# Side chains at an antibody interface with the toxin RelE

Our target is the archaeal addiction module toxin RelE: MYNLDIKPEADKIFSKLSKKNKKQLAIIYKKIEEIRNNPEHDYKFLRTPLQSFKRVHIDKHFVLIFKIDHENEIVDIYYFDHHDKVYEWQPKE

Our starting binder is an antibody Fv: VH: EVQLVESGAEVKKPGSSVKVSCKASGYNFLGSIIHWVRQAPGQGLEWMGGIIVLIDETYYAQKFQGRVTITADESTSTAYMELSSLRSEDTAVYYCARTYLFAPGKREVWGQGTTVTVSS VL: QSALTQPASVSGSLGQSVTISCTGTSSNDHSKGYISWYQQHPGKAPNLMIYEKNRQSGVSNRFSGSKSGNTASLTISGLQAEDEADYYCSSWKGMVIQVFGGGTKLTVL

Folding the sequences together gives this model.
Amino acid sequence: MYNLDIKPEADKIFSKLSKKNKKQLAIIYKKIEEIRNNPEHDYKFLRTPLQSFKRVHIDKHFVLIFKIDHENEIVDIYYFDHHDKVYEWQPKE
Amino acid sequence: EVQLVESGAEVKKPGSSVKVSCKASGYNFLGSIIHWVRQAPGQGLEWMGGIIVLIDETYYAQKFQGRVTITADESTSTAYMELSSLRSEDTAVYYCARTYLFAPGKREVWGQGTTVTVSS
Amino acid sequence: QSALTQPASVSGSLGQSVTISCTGTSSNDHSKGYISWYQQHPGKAPNLMIYEKNRQSGVSNRFSGSKSGNTASLTISGLQAEDEADYYCSSWKGMVIQVFGGGTKLTVL
Repeated sequence: MYNLDIKPEADKIFSKLSKKNKKQLAIIYKKIEEIRNNPEHDYKFLRTPLQSFKRVHIDKHFVLIFKIDHENEIVDIYYFDHHDKVYEWQPKE
Repeated sequence: EVQLVESGAEVKKPGSSVKVSCKASGYNFLGSIIHWVRQAPGQGLEWMGGIIVLIDETYYAQKFQGRVTITADESTSTAYMELSSLRSEDTAVYYCARTYLFAPGKREVWGQGTTVTVSS
Repeated sequence: QSALTQPASVSGSLGQSVTISCTGTSSNDHSKGYISWYQQHPGKAPNLMIYEKNRQSGVSNRFSGSKSGNTASLTISGLQAEDEADYYCSSWKGMVIQVFGGGTKLTVL
């Protein structure tokens, strides 16, 4: 099971979800736990210019954005948003 | 700032129950796992159980299964541990501790401890 | 009996280094989980020092953690008087289930 690193932007989004949509936050948690237990799974990448990031769907319209660092055994969670807004996201390095 | 404040010390008779509260402030309670750890006088730390607040799932150490009940009340940001059928061996300091679901190994916080004395 | 084995005590002189070991038993699947190290001074709650290899905020770089096989180690370099305390390792199964070692009393000579 890989370690977890929640980037500040994702942490802020999850904090808001705890007040706005507790059910969606629970789905996100269970998906993150699944990813941490299955880090070798062939997850889909986002398209250009975000092609370095992996994604999974949450509900039918939302996307969780992450990377897997196999060398350090870490899942890095970067962002969560509606699929129509994901390519407006400007990642912070 | 994140803080856990436990209820006050208790003196109990064998066969009774105790319920210790753990009130959280300054953080996202729904993203918390609340753990209960006890320490008998002169002894080591002993994990009793924990609750994932977000999904209301509880886990218990086998030693305490059937005697311990852990709950959380989101509306008051308070977790509870109830230990029944008390024995003199249950005399200990009872700590609550918090870990984050989303930042393991970060922002771990401990309560001050609640002394429970079981004597006849 | 603890599922994680620590020495009951260790000692070292000021300025020296000490290492505290934490070893799982063959019957304890927690020995393969994430390892935490706690410092506890008398009359106080435990304080998380190290999670895996990561020092917690405010913890001196004199404290370091390592893991090899079924053994985790806490190394404290440049011993200071305030390092005299009880030290516990713990193993995590997932994010919830935790097991503590028996504890180690560190004496600074």

The site includes the target's N-terminal M1 and Y2, a strand from N3 to I6, and a helical surface between D11 and R36. Binder residues are marked HC for heavy chain or LC for light chain, and unmarked residues are the target's. Numbering is sequential along each chain.

All structures and binding outcomes here are computed, so experiments might tell a different story. Each candidate is built on, and compared with, the best design so far, which we call the parent.

## HC R107->K/LC E52->D

Can you tell me if this pair compromises binding? No, predicted binding is intact, and the parent stays. Lysine at HC 107 keeps the salt bridge that arginine makes with D11, suggesting that either positive side chain can serve. LC D52 just grazes N3, where the glutamate has no stable contact.

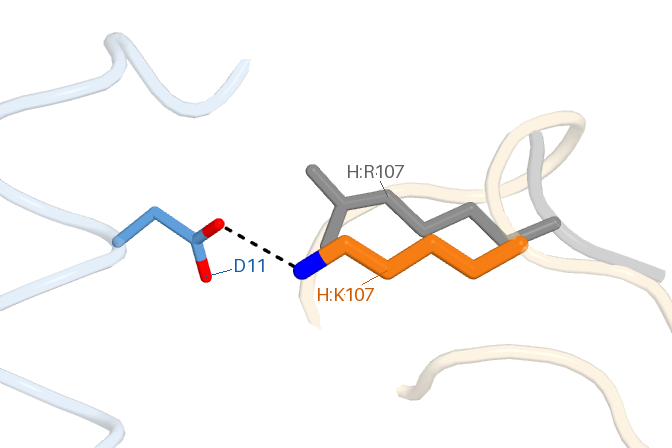
HC R107->K beside D11, with the old side chain gray, the new one orange and target residues blue. Dashes in these pictures mark polar contacts in a single prediction; only those that persist from model to model count as bonds in the text.

## LC E52->D

Does LC E52->D hurt binding on its own? No, modelled binding is essentially unchanged, and we keep the parent. The shorter acid again only brushes N3. A salt bridge appears elsewhere, between HC E57 and K30, without evident benefit.

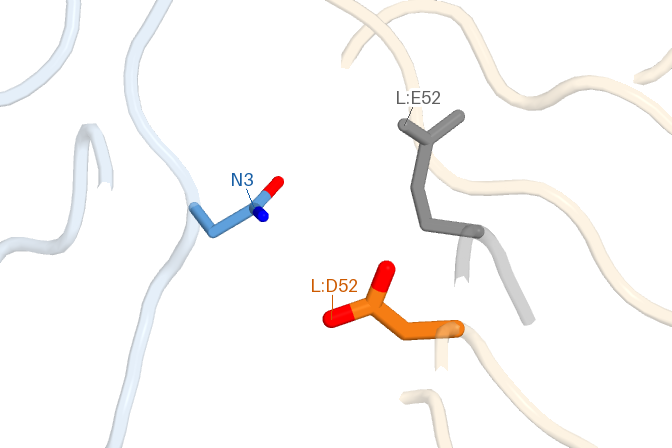
LC E52->D beside target N3.

## HC N28->H/F102->L

Might these two mutations make a weaker binder? Yes, a far weaker one is predicted. In the parent, HC N28 hydrogen-bonds to S18, while the HC F102 ring nestles among I6, F14, L25, Y29 and I32. The candidate cannot be placed reliably on the target. Leucine may be too small for that hydrophobic pocket, but the histidine could share the blame.

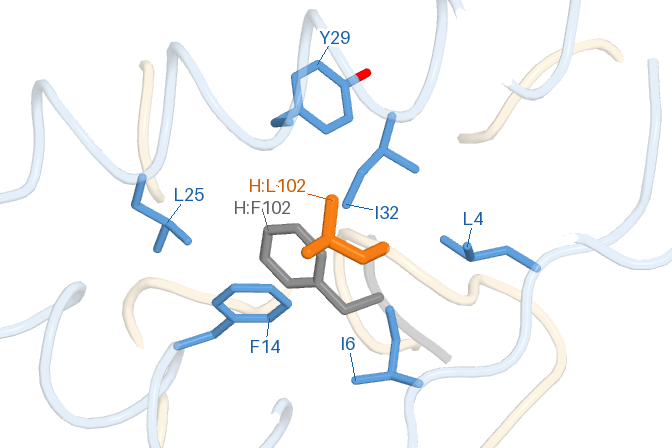
HC F102->L among target L4, I6, F14, L25, Y29 and I32.

## HC I52->M/F102->I

Is binding compromised by methionine at HC 52 and isoleucine at HC 102? Yes, severely, according to the prediction. HC I52 only skims Y29 in the parent, so suspicion falls more naturally on swapping a broad ring for a short, branched chain. With no trustworthy structure for this candidate, that remains an inference.

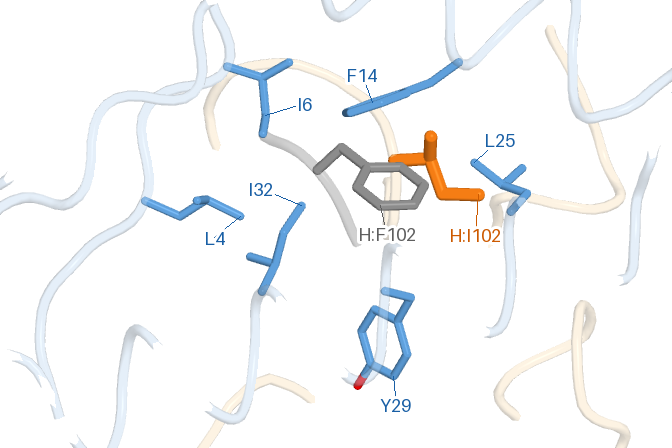
HC F102->I, laid onto the parent's pose, among target L4, I6, F14, L25, Y29 and I32.

## LC Y34->F/M95->T

Does this light-chain pair hurt binding? No, it helps predicted binding greatly, and the candidate becomes the parent.

LC Y34 hydrogen-bonds to the backbone of M1, Y2 and N3, whereas phenylalanine, lacking the hydroxyl, lies against all three. At LC 95, methionine's packing against R36 gives way to a threonine hydrogen bond with Y29. LC Y51 also gains a hydrogen bond to N3. A plain ring may fit the N-terminus more snugly, and a small hydroxyl may suit the polar helix surface, but we cannot divide the credit.

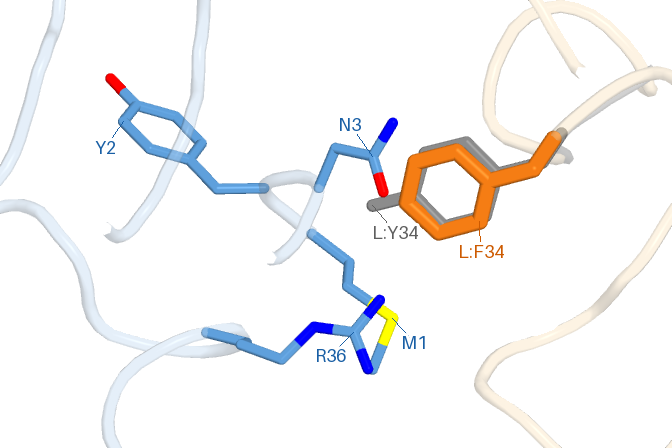
LC Y34->F with target M1, Y2, N3 and R36.

## HC L54->F/F102->M

Would you expect a weaker binder from this exchange? The computed answer is yes, much weaker. HC M102 keeps Y29 and I32 but loses the ring's contacts with L4, I6, F14 and L25. HC F54 trades K22 for Y29, and neighboring HC I55 loses Y29 and K30. An underfilled pocket and a crowded CDR-H2 loop are both plausible causes.

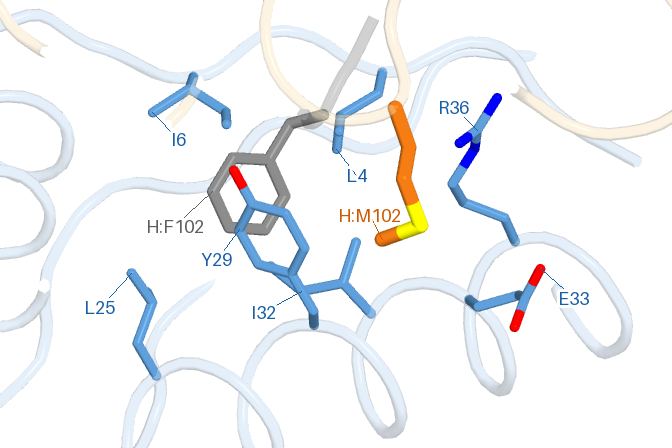
HC F102->M with target L4, I6, L25, Y29, I32, E33 and R36.

## HC L30->Y/R107->Y

Can you tell me if these two tyrosines compromise binding? Yes, predicted binding suffers. HC Y30 hydrogen-bonds to K22 but gives up leucine's contact with S18, and uncharged HC Y107 cannot replace the salt bridge to D11. The binder also shifts, taking LC F34 off M1 and Y2. New hydrogen bonds from LC K32 apparently fail to compensate.

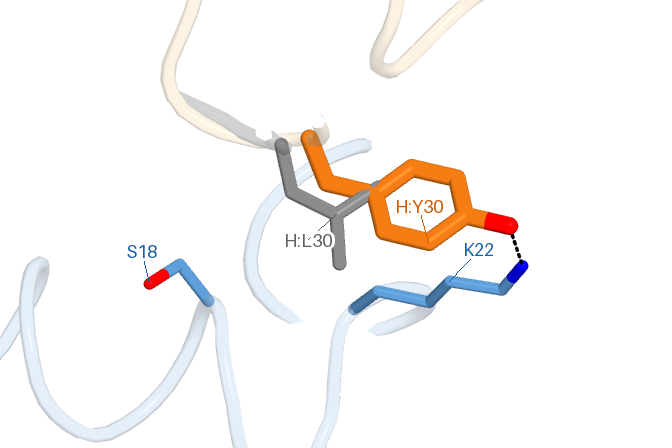
HC L30->Y beside target S18 and K22.

## LC F34->L

Does leucine at LC 34 hurt binding? Yes, it hurts modelled binding. Phenylalanine covers M1, Y2 and N3, while leucine reaches only N3, and elsewhere HC I55 loses K30. Because this mutation stands alone, we can infer that being hydrophobic is insufficient here and that the ring's breadth probably matters.

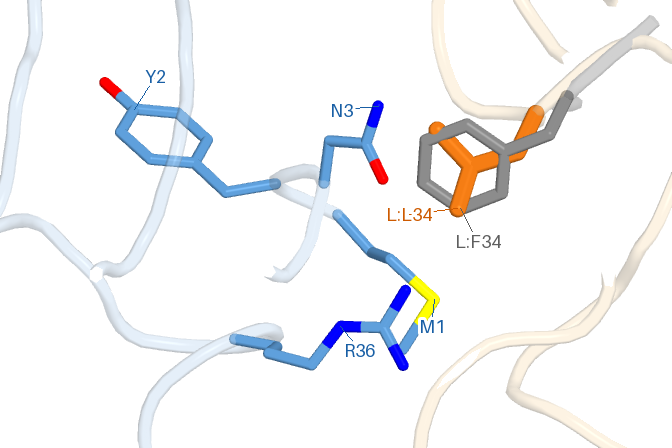
LC F34->L with target M1, Y2, N3 and R36.

## HC I55->W/LC F34->A

Might enlarging HC 55 while shrinking LC 34 give a weaker binder? Yes, far weaker by prediction. No dependable pose emerges, so we reason from the parent. Alanine removes the ring covering the N-terminus, and tryptophan may be too bulky where isoleucine meets A26, Y29 and K30.

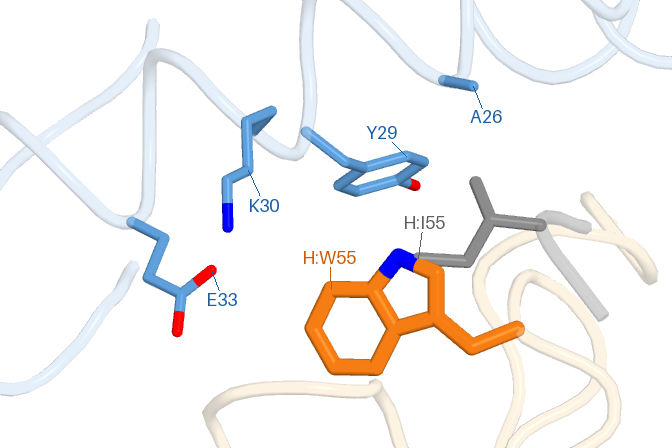
HC I55->W with target A26, Y29, K30 and E33.

## HC I55->L

Is binding compromised by leucine at HC 55? No, computed binding holds steady, and the parent is retained. Both isomers rest against A26, Y29 and K30, so this patch seems to accept a medium aliphatic chain with either branching pattern.

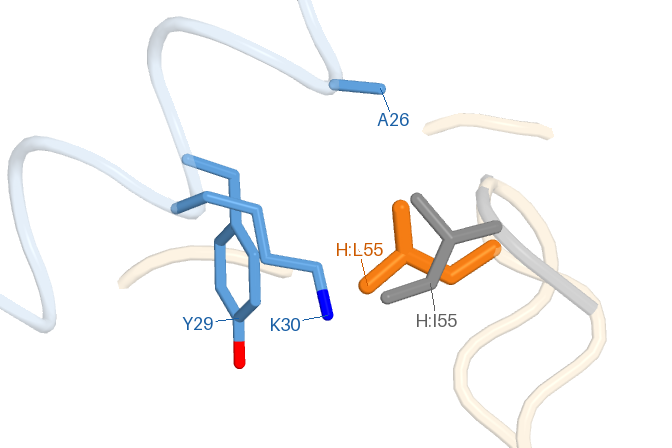
HC I55->L against target A26, Y29 and K30.

## HC Y100->R/F102->I

Do these CDR-H3 mutations hurt binding? Yes, the predicted loss is large. HC R100 replaces tyrosine's hydrogen bond to D11 with a salt bridge, but HC R107 loses its own bridge to that aspartate. HC I102 retains I6, F14 and L25 while letting go of L4, Y29 and I32. Like methionine, it covers only part of the pocket.

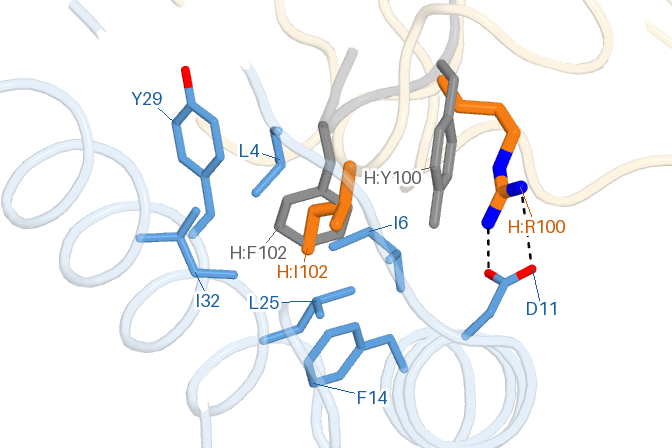
HC Y100->R/F102->I with target L4, I6, D11, F14, L25, Y29 and I32.

## HC Y100->K/LC Y51->H

Would replacing these two tyrosines make a weaker binder? Yes, a weaker one as modelled. HC K100 pairs with D11, and again the HC R107 bridge disappears, as though two positive charges compete for one acid. LC H51 loses the hydrogen bond to N3, and LC T95 loses its bond to Y29. Either mutation could be responsible.

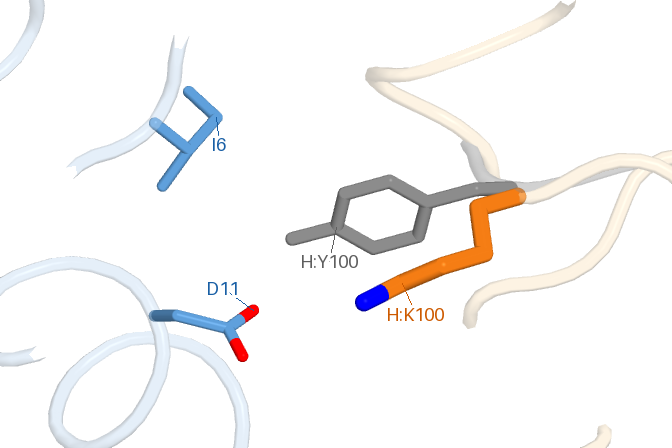
HC Y100->K beside target I6 and D11.

## HC I52->P/LC G94->D

Can you tell me if this proline and aspartate compromise binding? Yes, binding is predicted to fall. Proline keeps only a trace of the contact HC I52 makes with Y29 in this parent, and HC I55 loses K30. LC D94 touches M1 more fully than glycine does. Adding proline and removing glycine both restrict the backbone, so loop shape may also contribute.

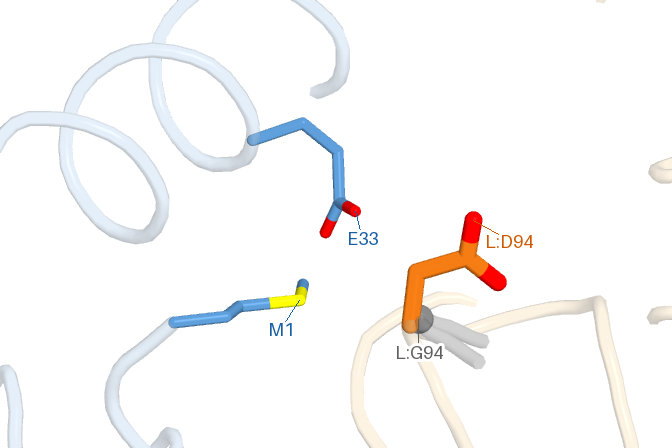
LC G94->D with target M1 and E33.

## HC L30->I/I55->L

Does swapping these isomers hurt binding? No, predicted binding improves, and both mutations pass into the new parent. HC L55 keeps A26, Y29 and K30, while HC I30 keeps S18 and loses K22. Since HC I55->L alone is neutral, the gain presumably comes from HC L30->I or from the combination. The contacts do not explain it.

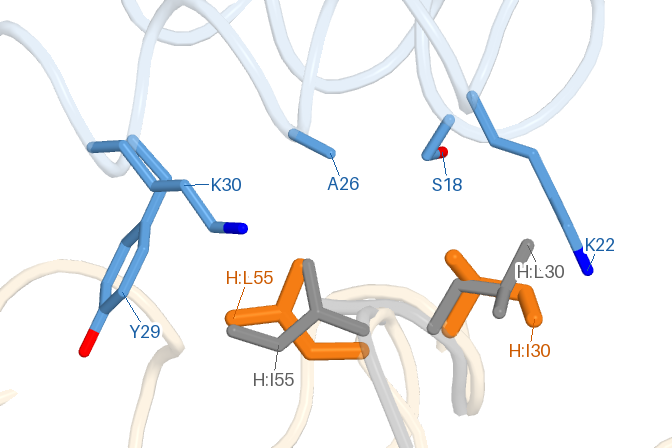
HC L30->I/I55->L with target S18, K22, A26, Y29 and K30.

## HC L54->M/Y100->V

Might methionine and valine here make a weaker binder? Yes, the computed binding is far weaker. HC V100 has no stable contact to replace tyrosine's hydrogen bond with D11. HC M54 keeps K22, L25 and A26 and even adds Y29, a reminder that touching more residues need not mean fitting better. The contacts leave the size of the loss unexplained.

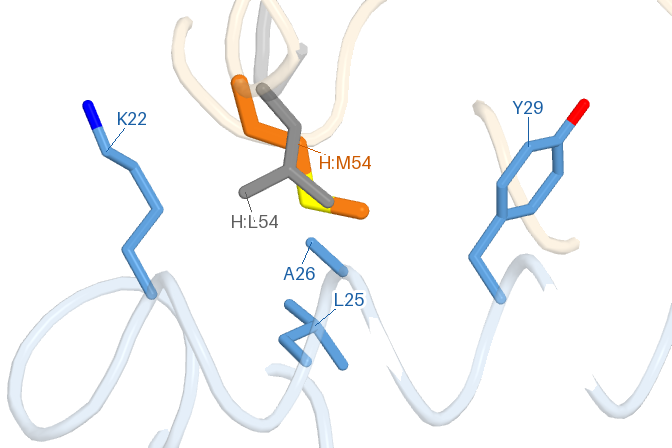
HC L54->M against target K22, L25, A26 and Y29.

## HC G31->L

Is binding compromised by leucine at HC 31? It isn't; predicted binding strengthens, and this candidate becomes the parent. Glycine makes no lasting contact, whereas leucine reaches S15 and S18, probably filling vacant space beside the helix. Elsewhere, HC Y100 adds packing against D11, and LC T95 moves its hydrogen bond from Y29 to E33.

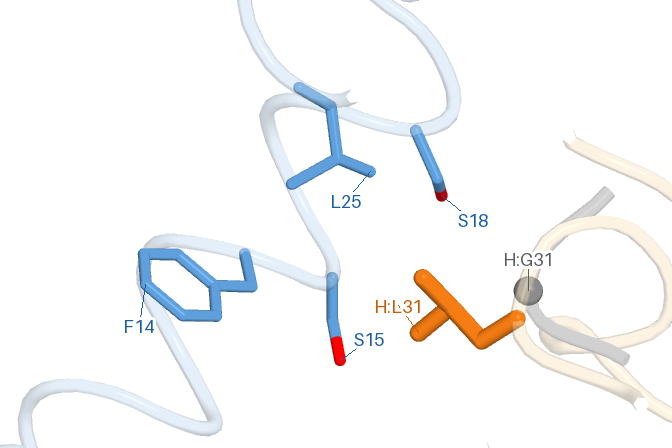
HC G31->L with target F14, S15, S18 and L25.

## HC L54->I/Y100->F

Do these two conservative mutations hurt binding? Yes, modelled binding declines. HC I54 meets the same K22, L25 and A26 as leucine. HC F100, without the hydroxyl, loses the hydrogen bond and scarcely reaches D11, while HC L31 slips off S15. The cost could come from a nonpolar ring beside an acid or from altered branching at HC 54.

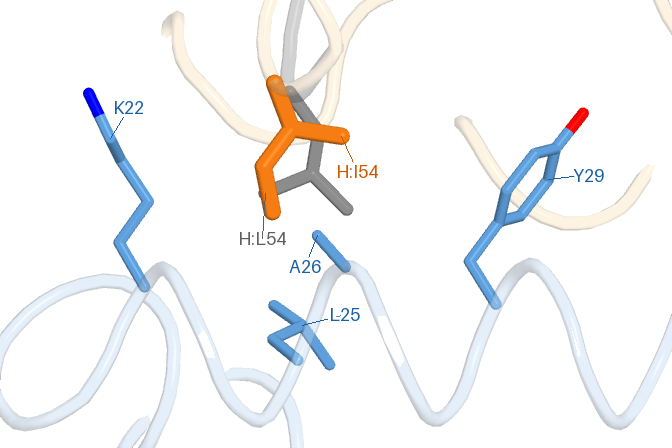
HC L54->I with target K22, L25, A26 and Y29.

## HC L31->I/Y100->S

Would you expect this pair to make a weaker binder? It is predicted to be about equivalent, so the parent stays. HC I31 loses S15 and only grazes S18 and L25, and HC S100 leaves D11 altogether. The contacts do not account for this tolerance, which cautions against blaming earlier losses on the HC Y100 hydrogen bond alone.

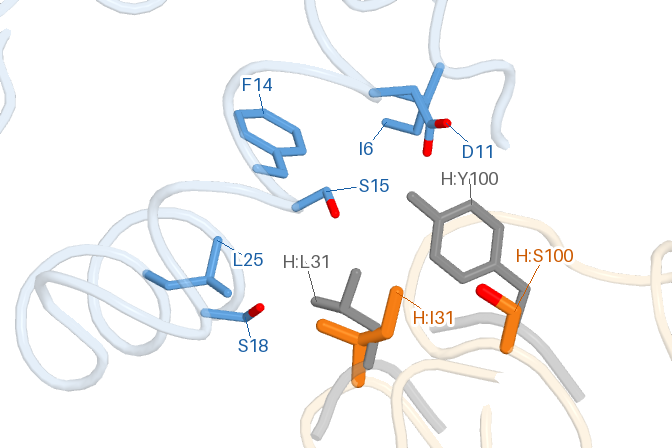
HC L31->I/Y100->S with target I6, D11, F14, S15, S18 and L25.

## What RelE wants from a binder

The best design in the series carries HC L30->I/G31->L/I55->L and LC Y34->F/M95->T, and is predicted to bind far better than the start: VH: EVQLVESGAEVKKPGSSVKVSCKASGYNFILSIIHWVRQAPGQGLEWMGGIIVLLDETYYAQKFQGRVTITADESTSTAYMELSSLRSEDTAVYYCARTYLFAPGKREVWGQGTTVTVSS VL: QSALTQPASVSGSLGQSVTISCTGTSSNDHSKGFISWYQQHPGKAPNLMIYEKNRQSGVSNRFSGSKSGNTASLTISGLQAEDEADYYCSSWKGTVIQVFGGGTKLTVL

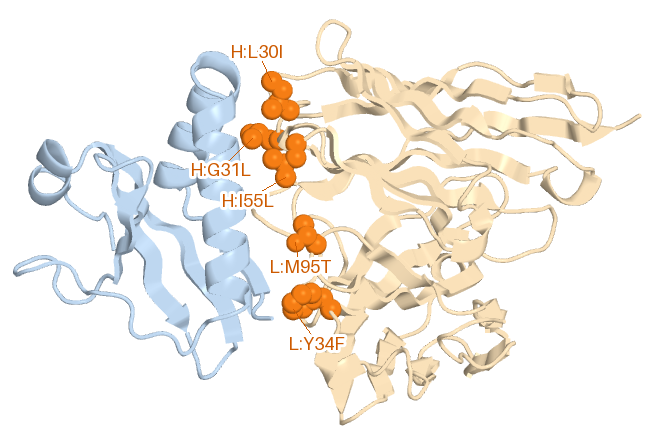
The final complex, with the target pale blue, the binder pale orange and side chains that differ from the start as orange spheres.

The predictions favor two phenylalanines: HC F102 in the pocket formed by I6, F14, L25, Y29 and I32, and LC F34 across the N-terminus. Every candidate replacing HC F102 fares far worse, although each carries a second mutation. Along the helices they favor medium aliphatic chains, with HC I30 and HC L31 near S18, HC L54 and HC L55 around A26, and HC I52 and HC L101 against Y29.

Polar partners surround this core. HC K106 pairs with D5, HC E74 with K22, and HC R107 with D11, where lysine also serves. LC Y51 hydrogen-bonds to N3, and LC T95 to E33 and R36. HC Y100 bonds to D11 but appears replaceable in at least one setting.

The predictions argue against shrinking either phenylalanine. With less certainty, because the mutations come in pairs, they also disfavor large aromatics at HC 30, 54 or 55, other departures from HC L54, and a second positive charge beside D11.